Biochemist: How does a nanobody grip a helical surface where leucines and a valine lie among arginines? It has to cover the grease without stranding the charges. The target is a DUF86 domain-containing protein from Bacteroidota, possibly just one domain of it.

Target sequence: MADDIKKFLQDILTCVVSIDIHLQNKRDYNLYTSNITIQRTVERELEIIGEAMNRVLLLKPDIEISFARIIVDLRNKVIHAYDAVNNDSIWKIIIKDIPILKAEVEALLKK

Starting nanobody: QVQLQESGGGLVQAGGSLRLSCAASGNISSDYQMGWYRQAPGKEREFVAAIEGETDTIYADSVKGRFTISRDNAKNTVYLQMNSLKPEDTAVYYCASYNWRYWGQGTQVTVSS

In silico complex, binder last:
Amino acid sequence: MADDIKKFLQDILTCVVSIDIHLQNKRDYNLYTSNITIQRTVERELEIIGEAMNRVLLLKPDIEISFARIIVDLRNKVIHAYDAVNNDSIWKIIIKDIPILKAEVEALLKK
Amino acid sequence: QVQLQESGGGLVQAGGSLRLSCAASGNISSDYQMGWYRQAPGKEREFVAAIEGETDTIYADSVKGRFTISRDNAKNTVYLQMNSLKPEDTAVYYCASYNWRYWGQGTQVTVSS
Repeated sequence: MADDIKKFLQDILTCVVSIDIHLQNKRDYNLYTSNITIQRTVERELEIIGEAMNRVLLLKPDIEISFARIIVDLRNKVIHAYDAVNNDSIWKIIIKDIPILKAEVEALLKK
Repeated sequence: QVQLQESGGGLVQAGGSLRLSCAASGNISSDYQMGWYRQAPGKEREFVAAIEGETDTIYADSVKGRFTISRDNAKNTVYLQMNSLKPEDTAVYYCASYNWRYWGQGTQVTVSS
């Protein structure tokens, strides 16, 4: 695995872990929607994940990461700031997609 | 649907220059990334250059300083200016767009020594 791809995958993993920490390792929708600091931090972590995924996809467009293009689409929407990516959409990503992403990135980094 | 059509390929002597064009049709936002990949015979397709917006560019190390990507959003077109061409640049060049989901048919670039 190219050193650049490994670096970006490590950045993604770091951000996924940070999201879990800020959510206090809980799946608590009310905690997320009631706390603007958590929301902004998660949004920033997702931006970093999207940028790193974009770099991975540039170098290896057929990489086996299940939601690579969806993650880059999210990053593109967040960059424009005013295309509303609402709390429910982000929460769905956190609950469904982020755990899958974590497992896939961990597997790729062990190779 | 986005359709991409490359043009501007051809035969050129080493040290020469070519300019590739990629015309995009359909509803493509200027905010999406567009880029160029190339594939030489018997090799895997490799990244060449990408642009997001007007000025956010990324280049493969092998072409940095020699190739320049640019875009004209009014024409929905992306360009690759290729200078100081080497025989190693010989490949089919592909335009790609929209999280690299859409690809052109390719244009041949041949650099003779």

Structural biologist: Every structure and effect here comes from prediction, with no binding measurements behind it. Numbering runs sequentially along each chain, without an antibody scheme, and all mutations are in the nanobody.

Biochemist: What does Gln33Asp + Asp56Glu + Tyr98Asn + Trp100Phe do?

Structural biologist: Gln33 in CDR1 hydrogen-bonds to target Asn54, and Asp56 in CDR2 has no steady partner. In CDR3, Tyr98 grazes target Asp73, while Trp100 lies against Leu57 and Leu58. The mutant is predicted to bind more weakly and has no reliable pose. Shrinking Trp100 may uncover the leucines, but no mutation is isolated.

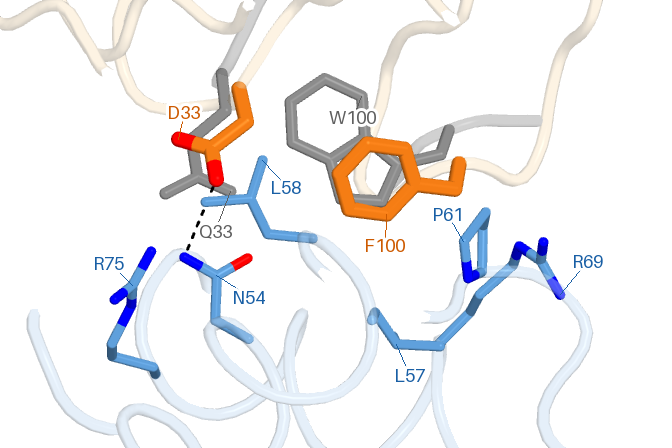
Trp100Phe and Gln33Asp near target Asn54, Leu57 and Leu58, with old side chains gray, new ones orange and target residues blue. In every panel, a dashed line is a polar contact in that particular model; some don't hold up in repeat predictions, and the text doesn't count them.

Biochemist: And Asp31Ile + Ala50Pro + Asp56Leu + Ile58Val?

Structural biologist: Neither aspartate has a steady contact. In CDR2, Ala50 brushes target Leu58, and Ile58 rests on Arg55 and Leu58. This is a predicted gain and becomes the best design so far. Pro50, Leu56 and Val58 gather around target Leu58, with Leu56 also reaching Arg55; Ile31 stays free. Framework Glu44 and Arg45 gain salt bridges to target Lys60 and Asp62. Better burial of the leucine may help, though the credit is shared.

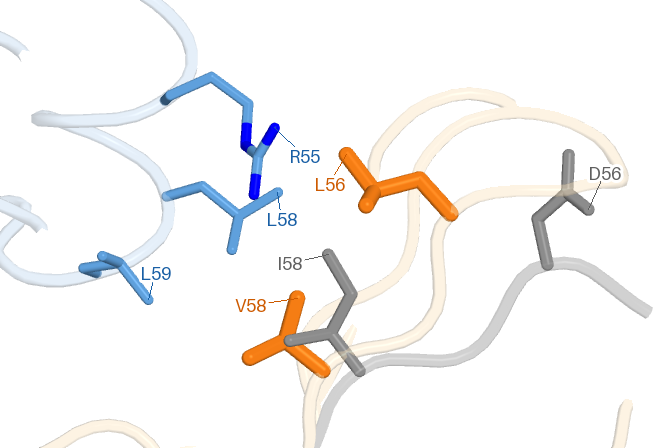
Ile58Val and Asp56Leu beside target Arg55, Leu58 and Leu59.

Biochemist: Building on that, Pro50Ile + Glu52Gln + Tyr98Phe + Asn99Asp?

Structural biologist: Pro50 touches target Leu58, and Tyr98 grazes Asp73. Glu52, in CDR2, hydrogen-bonds to target Asn54 and pairs with Arg75. Asn99, in CDR3, packs against target Arg69 and Val72 and hydrogen-bonds to Asp73 and the Arg69 backbone. The calculation strongly disfavors the mutant, leaving its placement uncertain. Possibly it suffers from removing the charge that faces Arg75 while putting an acid beside Asp73.

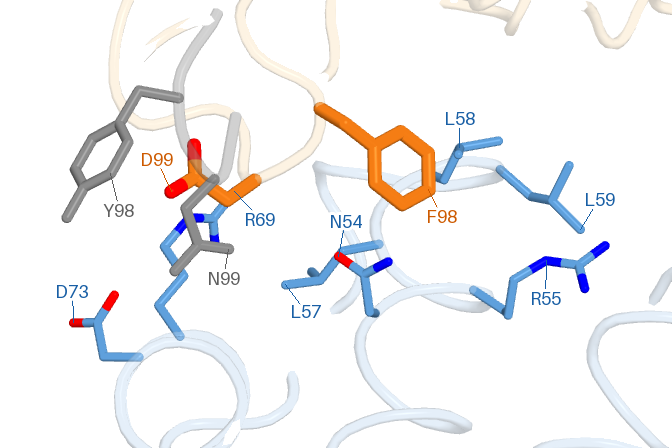
Asn99Asp and Tyr98Phe near target Leu57, Arg69 and Asp73.

Biochemist: What about Val58Ser alone?

Structural biologist: The nanobody's Val58 sits against the target's Leu58. The result is a large predicted loss, with no dependable pose. A small hydroxyl side chain probably covers that leucine poorly compared with valine or isoleucine.

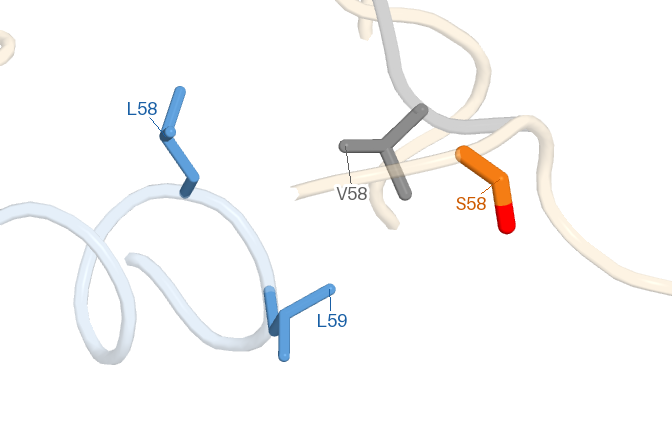
Val58Ser beside target Leu58 and Leu59.

Biochemist: And Asn99Phe?

Structural biologist: Asn99 lies against target Arg69 and Val72, hydrogen-bonding to Arg69 and Asp73. The mutant is predicted to bind far more weakly and cannot be placed reliably. The ring offers no side-chain hydrogen bonds and may be too bulky here.

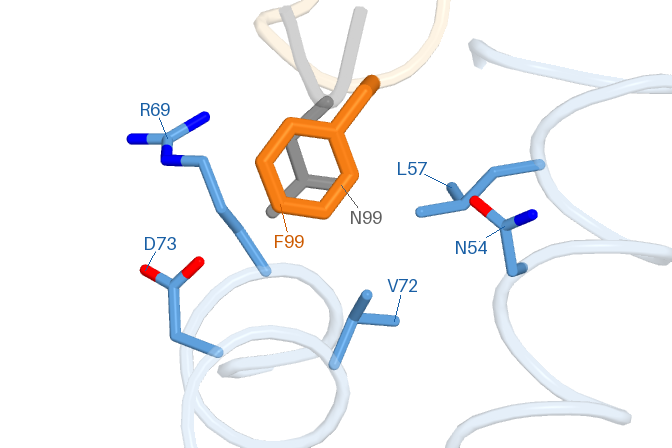
Asn99Phe among target Arg69, Val72 and Asp73.

Biochemist: How does Pro50Ile + Asn99Trp + Arg101Asp fare?

Structural biologist: Pro50 contacts target Leu58, and Asn99 holds those same partners. Arg101, in CDR3, leans on target Arg69 and forms a salt bridge with Asp73. The predicted loss is large, and no clear pose emerges. Tryptophan may crowd the site, and Asp101 could repel target Asp73.

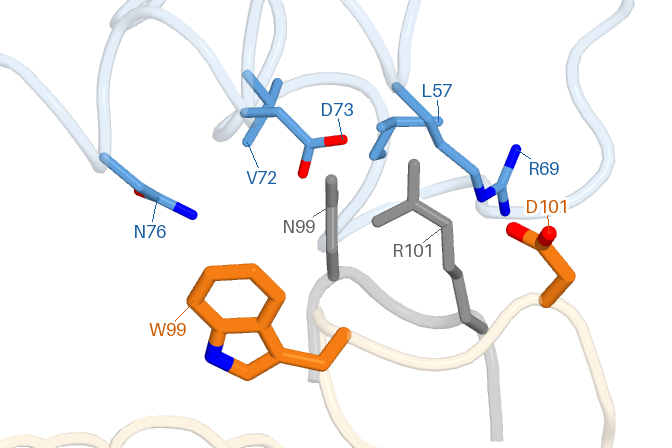
Asn99Trp and Arg101Asp near target Arg69, Val72 and Asp73.

Biochemist: Gln33Glu + Glu52His + Trp100Tyr + Arg101Leu?

Structural biologist: Gln33 and Glu52 hydrogen-bond to target Asn54, while Glu52 and Arg101 pair with target Arg75 and Asp73 respectively. Trp100 covers target Leu57, Leu58 and Pro61, its backbone bonding to Arg69. This set is strongly disfavored by the calculation, with no trustworthy pose. Giving up those salt bridges is one plausible cause.

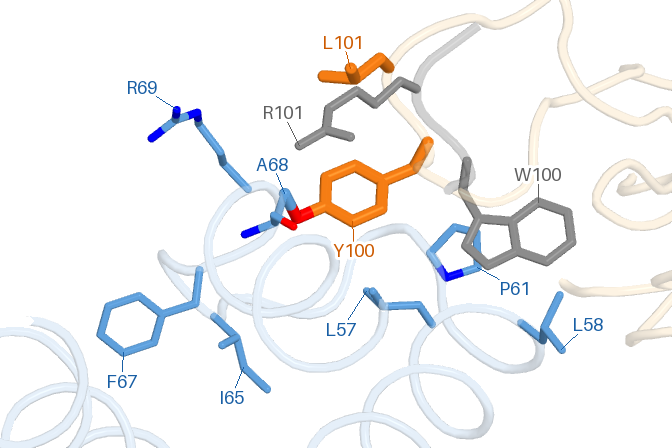
Trp100Tyr and Arg101Leu near target Leu57, Pro61 and Arg69.

Biochemist: What happens with only Glu52Arg?

Structural biologist: Glu52 engages target Asn54 and Arg75. Reversing its charge brings a large predicted loss and an unresolved pose. An arginine facing Arg75 would presumably turn attraction into repulsion.

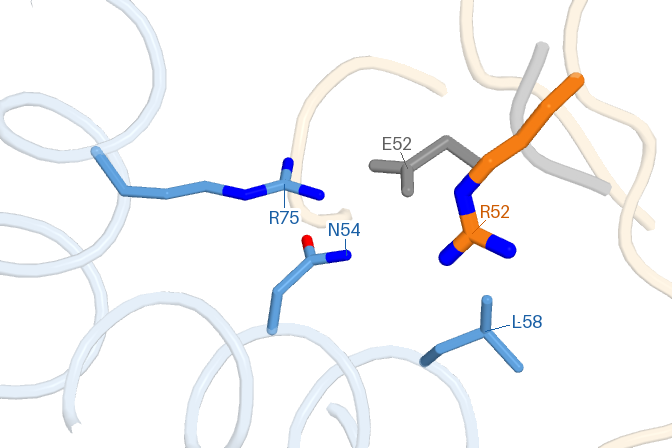
Glu52Arg near target Asn54, Leu58 and Arg75.

Biochemist: And Glu52Leu + Leu56Tyr + Asn99His + Trp100Phe?

Structural biologist: Glu52 pairs with target Arg75, Leu56 rests on Arg55 and Leu58, Asn99 bonds to Arg69 and Asp73, and Trp100 covers the leucines and Pro61. Predicted binding is much weaker, without a settled pose. Losing the acid at 52 could contribute, as could a ring at 99.

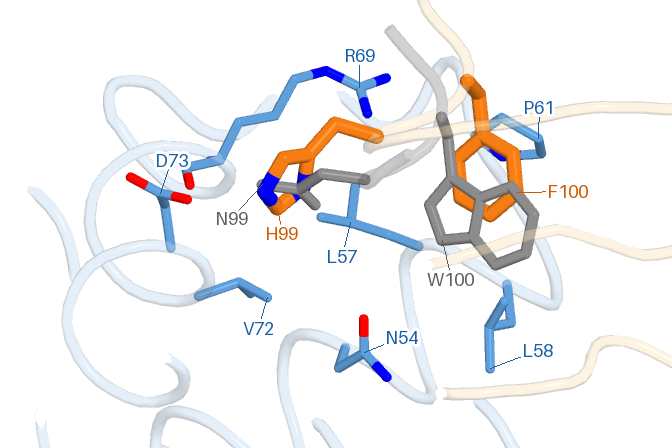
Asn99His and Trp100Phe near target Leu57, Leu58 and Arg69.

Biochemist: What of Tyr32Leu + Pro50Ala + Asn99Val?

Structural biologist: Tyr32, in CDR1, has no steady contact; Pro50 touches target Leu58, and Asn99 bonds to Arg69 and Asp73. The mutant is predicted to bind more tightly, making it the best design so far. The pose shifts. Leu32 meets target Asn76 and His80, Ala50 keeps Leu58, and Val99 nestles against Leu57, Arg69 and Val72. Tyr98 now reaches target Leu57, though the Gln33 bond to Asn54 and the Glu44 bridge to Lys60 disappear. Nonpolar packing may outweigh the lost polar contacts, but no single mutation can claim the gain.

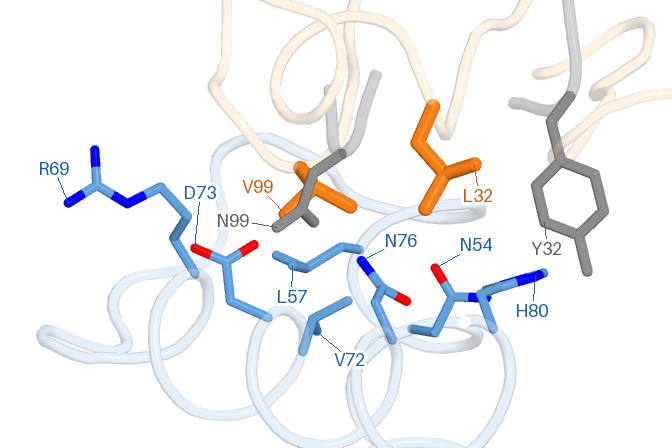
Asn99Val and Tyr32Leu near target Leu57, Val72, Asn76 and His80.

Biochemist: From there, Val99Ile?

Structural biologist: Val99 packs against target Leu57, Arg69 and Val72. The extra carbon gives a predicted loss. Isoleucine retains those neighbors and adds target Asn54, so the contacts alone don't explain it. The space may simply be tight, consistent with the phenylalanine result.

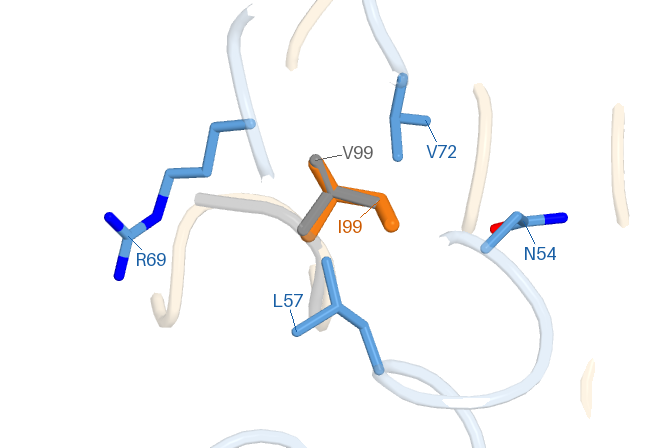
Val99Ile among target Asn54, Leu57, Arg69 and Val72.

Biochemist: Leu32Gly + Ala50Tyr + Tyr98Phe?

Structural biologist: Leu32 touches target Asn76 and His80, Ala50 touches Leu58, and Tyr98 now spans Leu57, Leu58 and Pro61. The calculation heavily disfavors this combination and finds no convincing pose. Glycine removes packing and tyrosine may overfill position 50, but their effects cannot be separated from losing the Tyr98 hydroxyl.

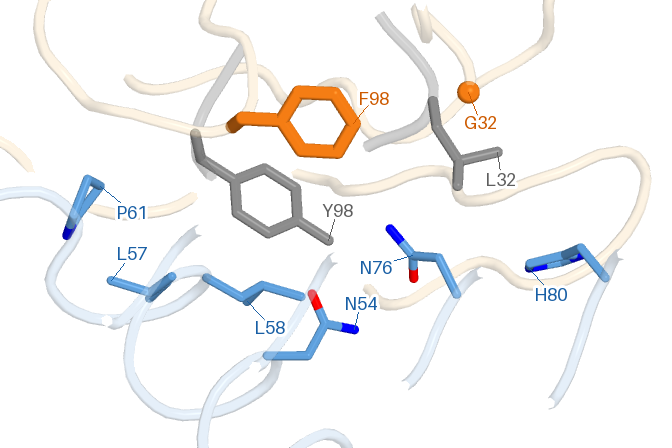
Tyr98Phe and Leu32Gly near target Leu57, Leu58, Asn76 and His80.

Biochemist: And Trp100Ala?

Structural biologist: In the shifted pose, Trp100 lies against target Arg69. The mutant is predicted to bind more weakly. Alanine hardly reaches the arginine, although Gln33 regains its bond to target Asn54. Apparently the ring's contact is lost with too little to replace it.

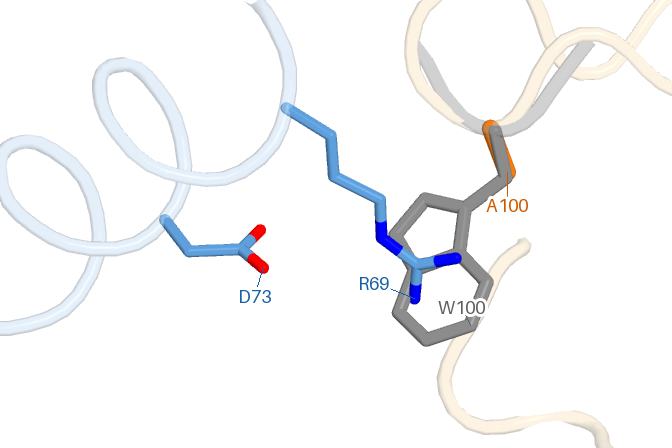
Trp100Ala near target Arg69 and Asp73.

Biochemist: What about Leu32Ile + Glu52Gly + Tyr98His + Arg101Lys?

Structural biologist: Leu32 contacts target Asn76 and His80; Glu52 engages Asn54, Arg75 and His80. Tyr98 covers the target's leucine patch, and Arg101 now hydrogen-bonds to its backbone at Pro61 and Ile63. A large predicted loss follows, with the pose undetermined. Glycine cannot pair with Arg75, and lysine may not reproduce arginine's spread of hydrogen bonds.

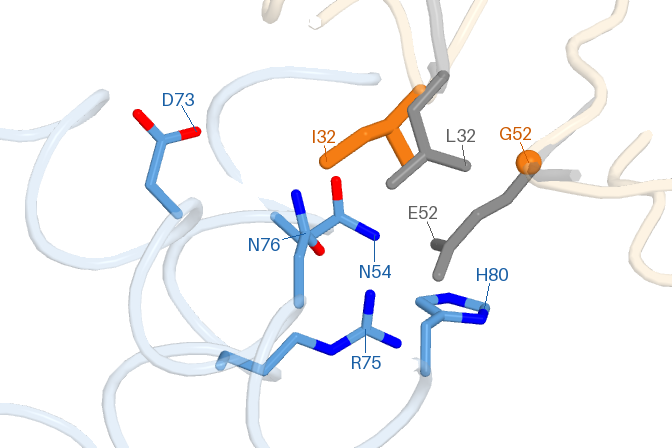
Glu52Gly and Leu32Ile near target Asn54, Arg75 and His80.

Biochemist: And Trp100Asp?

Structural biologist: This replaces the ring resting on target Arg69 with a short acid. It is favored by the calculation and becomes the best design so far. Asp100 forms a salt bridge with that arginine. Gln33 switches from target Asn76 to Arg69, and Arg101 adds a backbone partner at Ile65, while Leu32 leaves Asn76 and the Arg45 bridge to Asp62 goes. Given the alanine result, the charge pairing probably matters more than the smaller size.

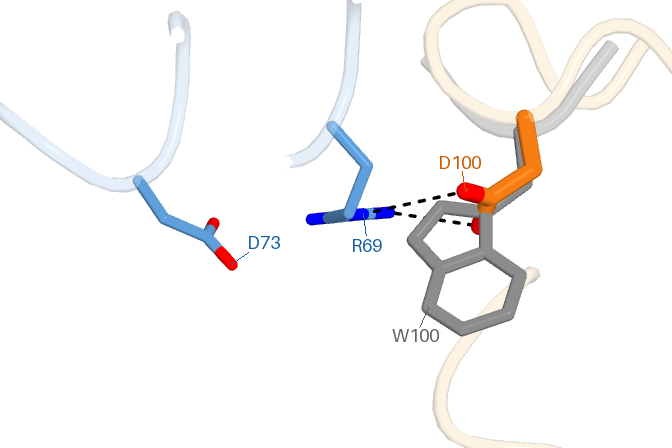
Trp100Asp near target Arg69 and Asp73.

Biochemist: On that background, Ser29Arg + Tyr98Asp + Val99Arg + Asp100Glu?

Structural biologist: Ser29, in CDR1, skims target Arg69. Tyr98 covers target Leu57, Leu58 and Pro61, Val99 touches Arg69 and Val72, and Asp100 pairs with Arg69. The mutant is predicted to bind much more weakly and lacks a credible pose. Charges on nonpolar surface and new arginines near Arg69 could both be costly.

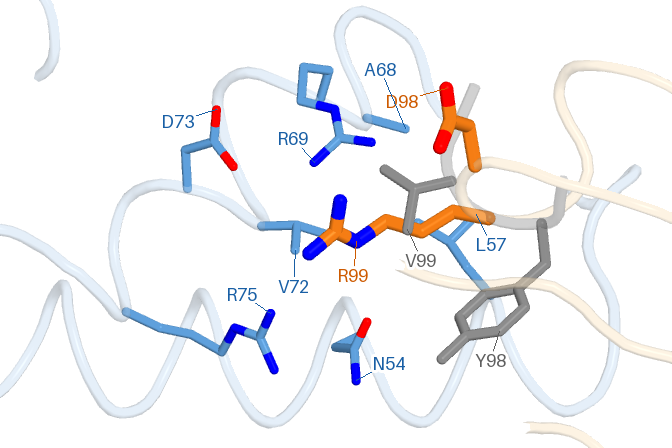
Val99Arg and Tyr98Asp near target Leu57, Arg69 and Val72.

Biochemist: Gln33Met by itself?

Structural biologist: Gln33 hydrogen-bonds to target Arg69. The swap produces a large predicted loss and leaves the docking uncertain. Methionine is similar in size but lacks the amide, suggesting that polarity matters here.

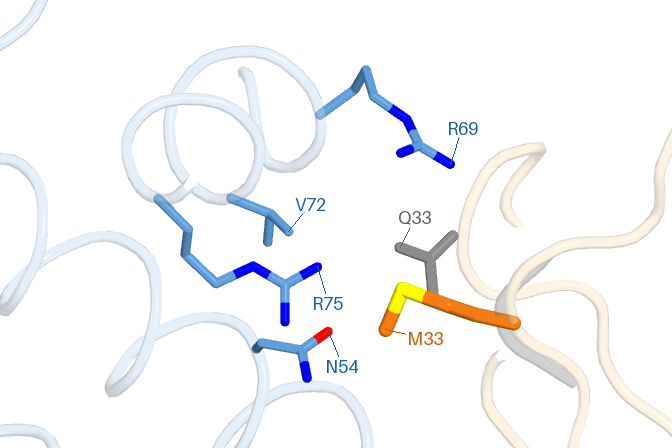
Gln33Met near target Asn54, Arg69 and Arg75.

Biochemist: How about Ser30Asp + Glu52Phe + Tyr98Trp?

Structural biologist: Ser30, in CDR1, brushes target Arg69; Glu52 holds Asn54 and Arg75, and Tyr98 lies over the leucines and Pro61. The mutant is strongly disfavored by the calculation, with no secure pose. Again Arg75 loses its partner, which may obscure any effect of the larger ring at 98.

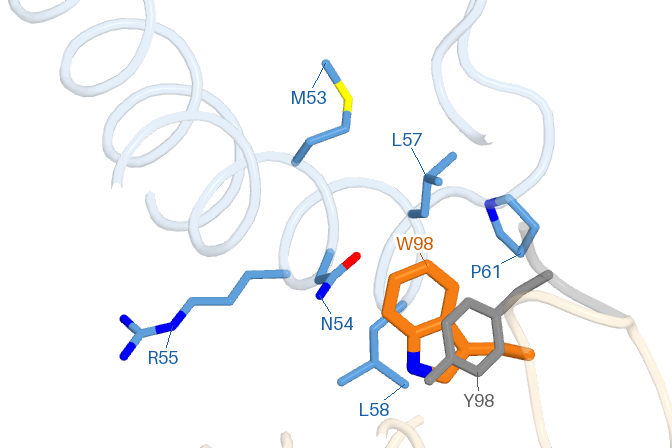
Tyr98Trp beside target Leu57, Leu58 and Pro61.

Biochemist: And Ser30Pro + Tyr98Phe + Val99Thr + Asp100Asn?

Structural biologist: Ser30 grazes target Arg69, Tyr98 covers the leucine patch, Val99 meets Arg69 and Val72, and Asp100 pairs with Arg69. Here the predicted loss is large and the pose unreliable. Despite mostly similar shapes, neutralizing Asp100 and putting a hydroxyl beside target Val72 may both hurt.

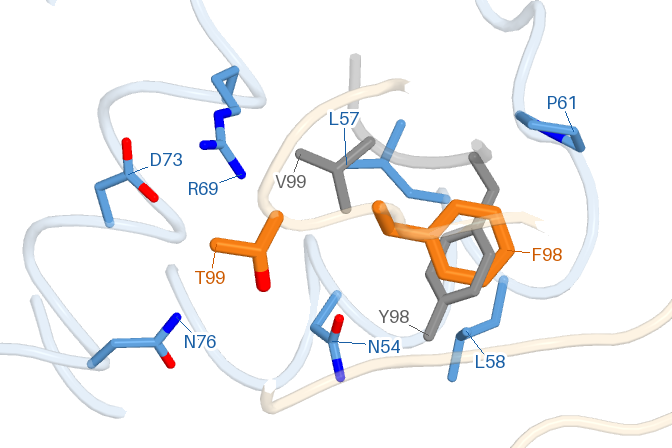
Tyr98Phe and Val99Thr near target Leu57, Leu58 and Arg69.

Biochemist: Which design is best overall?

Structural biologist: The one carrying Asp31Ile + Tyr32Leu + Asp56Leu + Ile58Val + Asn99Val + Trp100Asp, with position 50 back at alanine. It is predicted to bind far more tightly than the start, and its interface is modelled with confidence.

Final nanobody: QVQLQESGGGLVQAGGSLRLSCAASGNISSILQMGWYRQAPGKEREFVAAIEGETLTVYADSVKGRFTISRDNAKNTVYLQMNSLKPEDTAVYYCASYVDRYWGQGTQVTVSS

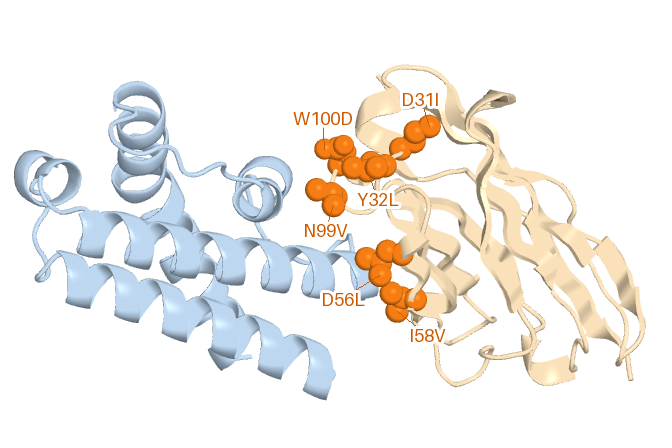
The whole final complex, with the target pale blue, the nanobody pale orange and side chains that differ from the start as orange spheres.

Biochemist: So what does this target want from a binder?

Structural biologist: The predictions favor nonpolar cover for its Leu57, Leu58, Leu59 and Pro61. The nanobody supplies Ala50, Val58 and Tyr98, backed by framework Tyr37, Phe47 and Trp103. A compact side chain at 99, such as valine, suits target Arg69 and Val72.

Around that patch, they favor matched polar partners: Glu52 for target Arg75 and Asn54, Asp100 and Gln33 for target Arg69, and Arg101 for the target's backbone at Pro61, Ile63 and Ile65.

Single mutations argue against serine at nanobody position 58, isoleucine or phenylalanine at 99, arginine at 52, methionine at 33 and alanine at 100. Tyr98 and Arg101 change only alongside other residues, so the case for keeping them rests mainly on their modelled contacts.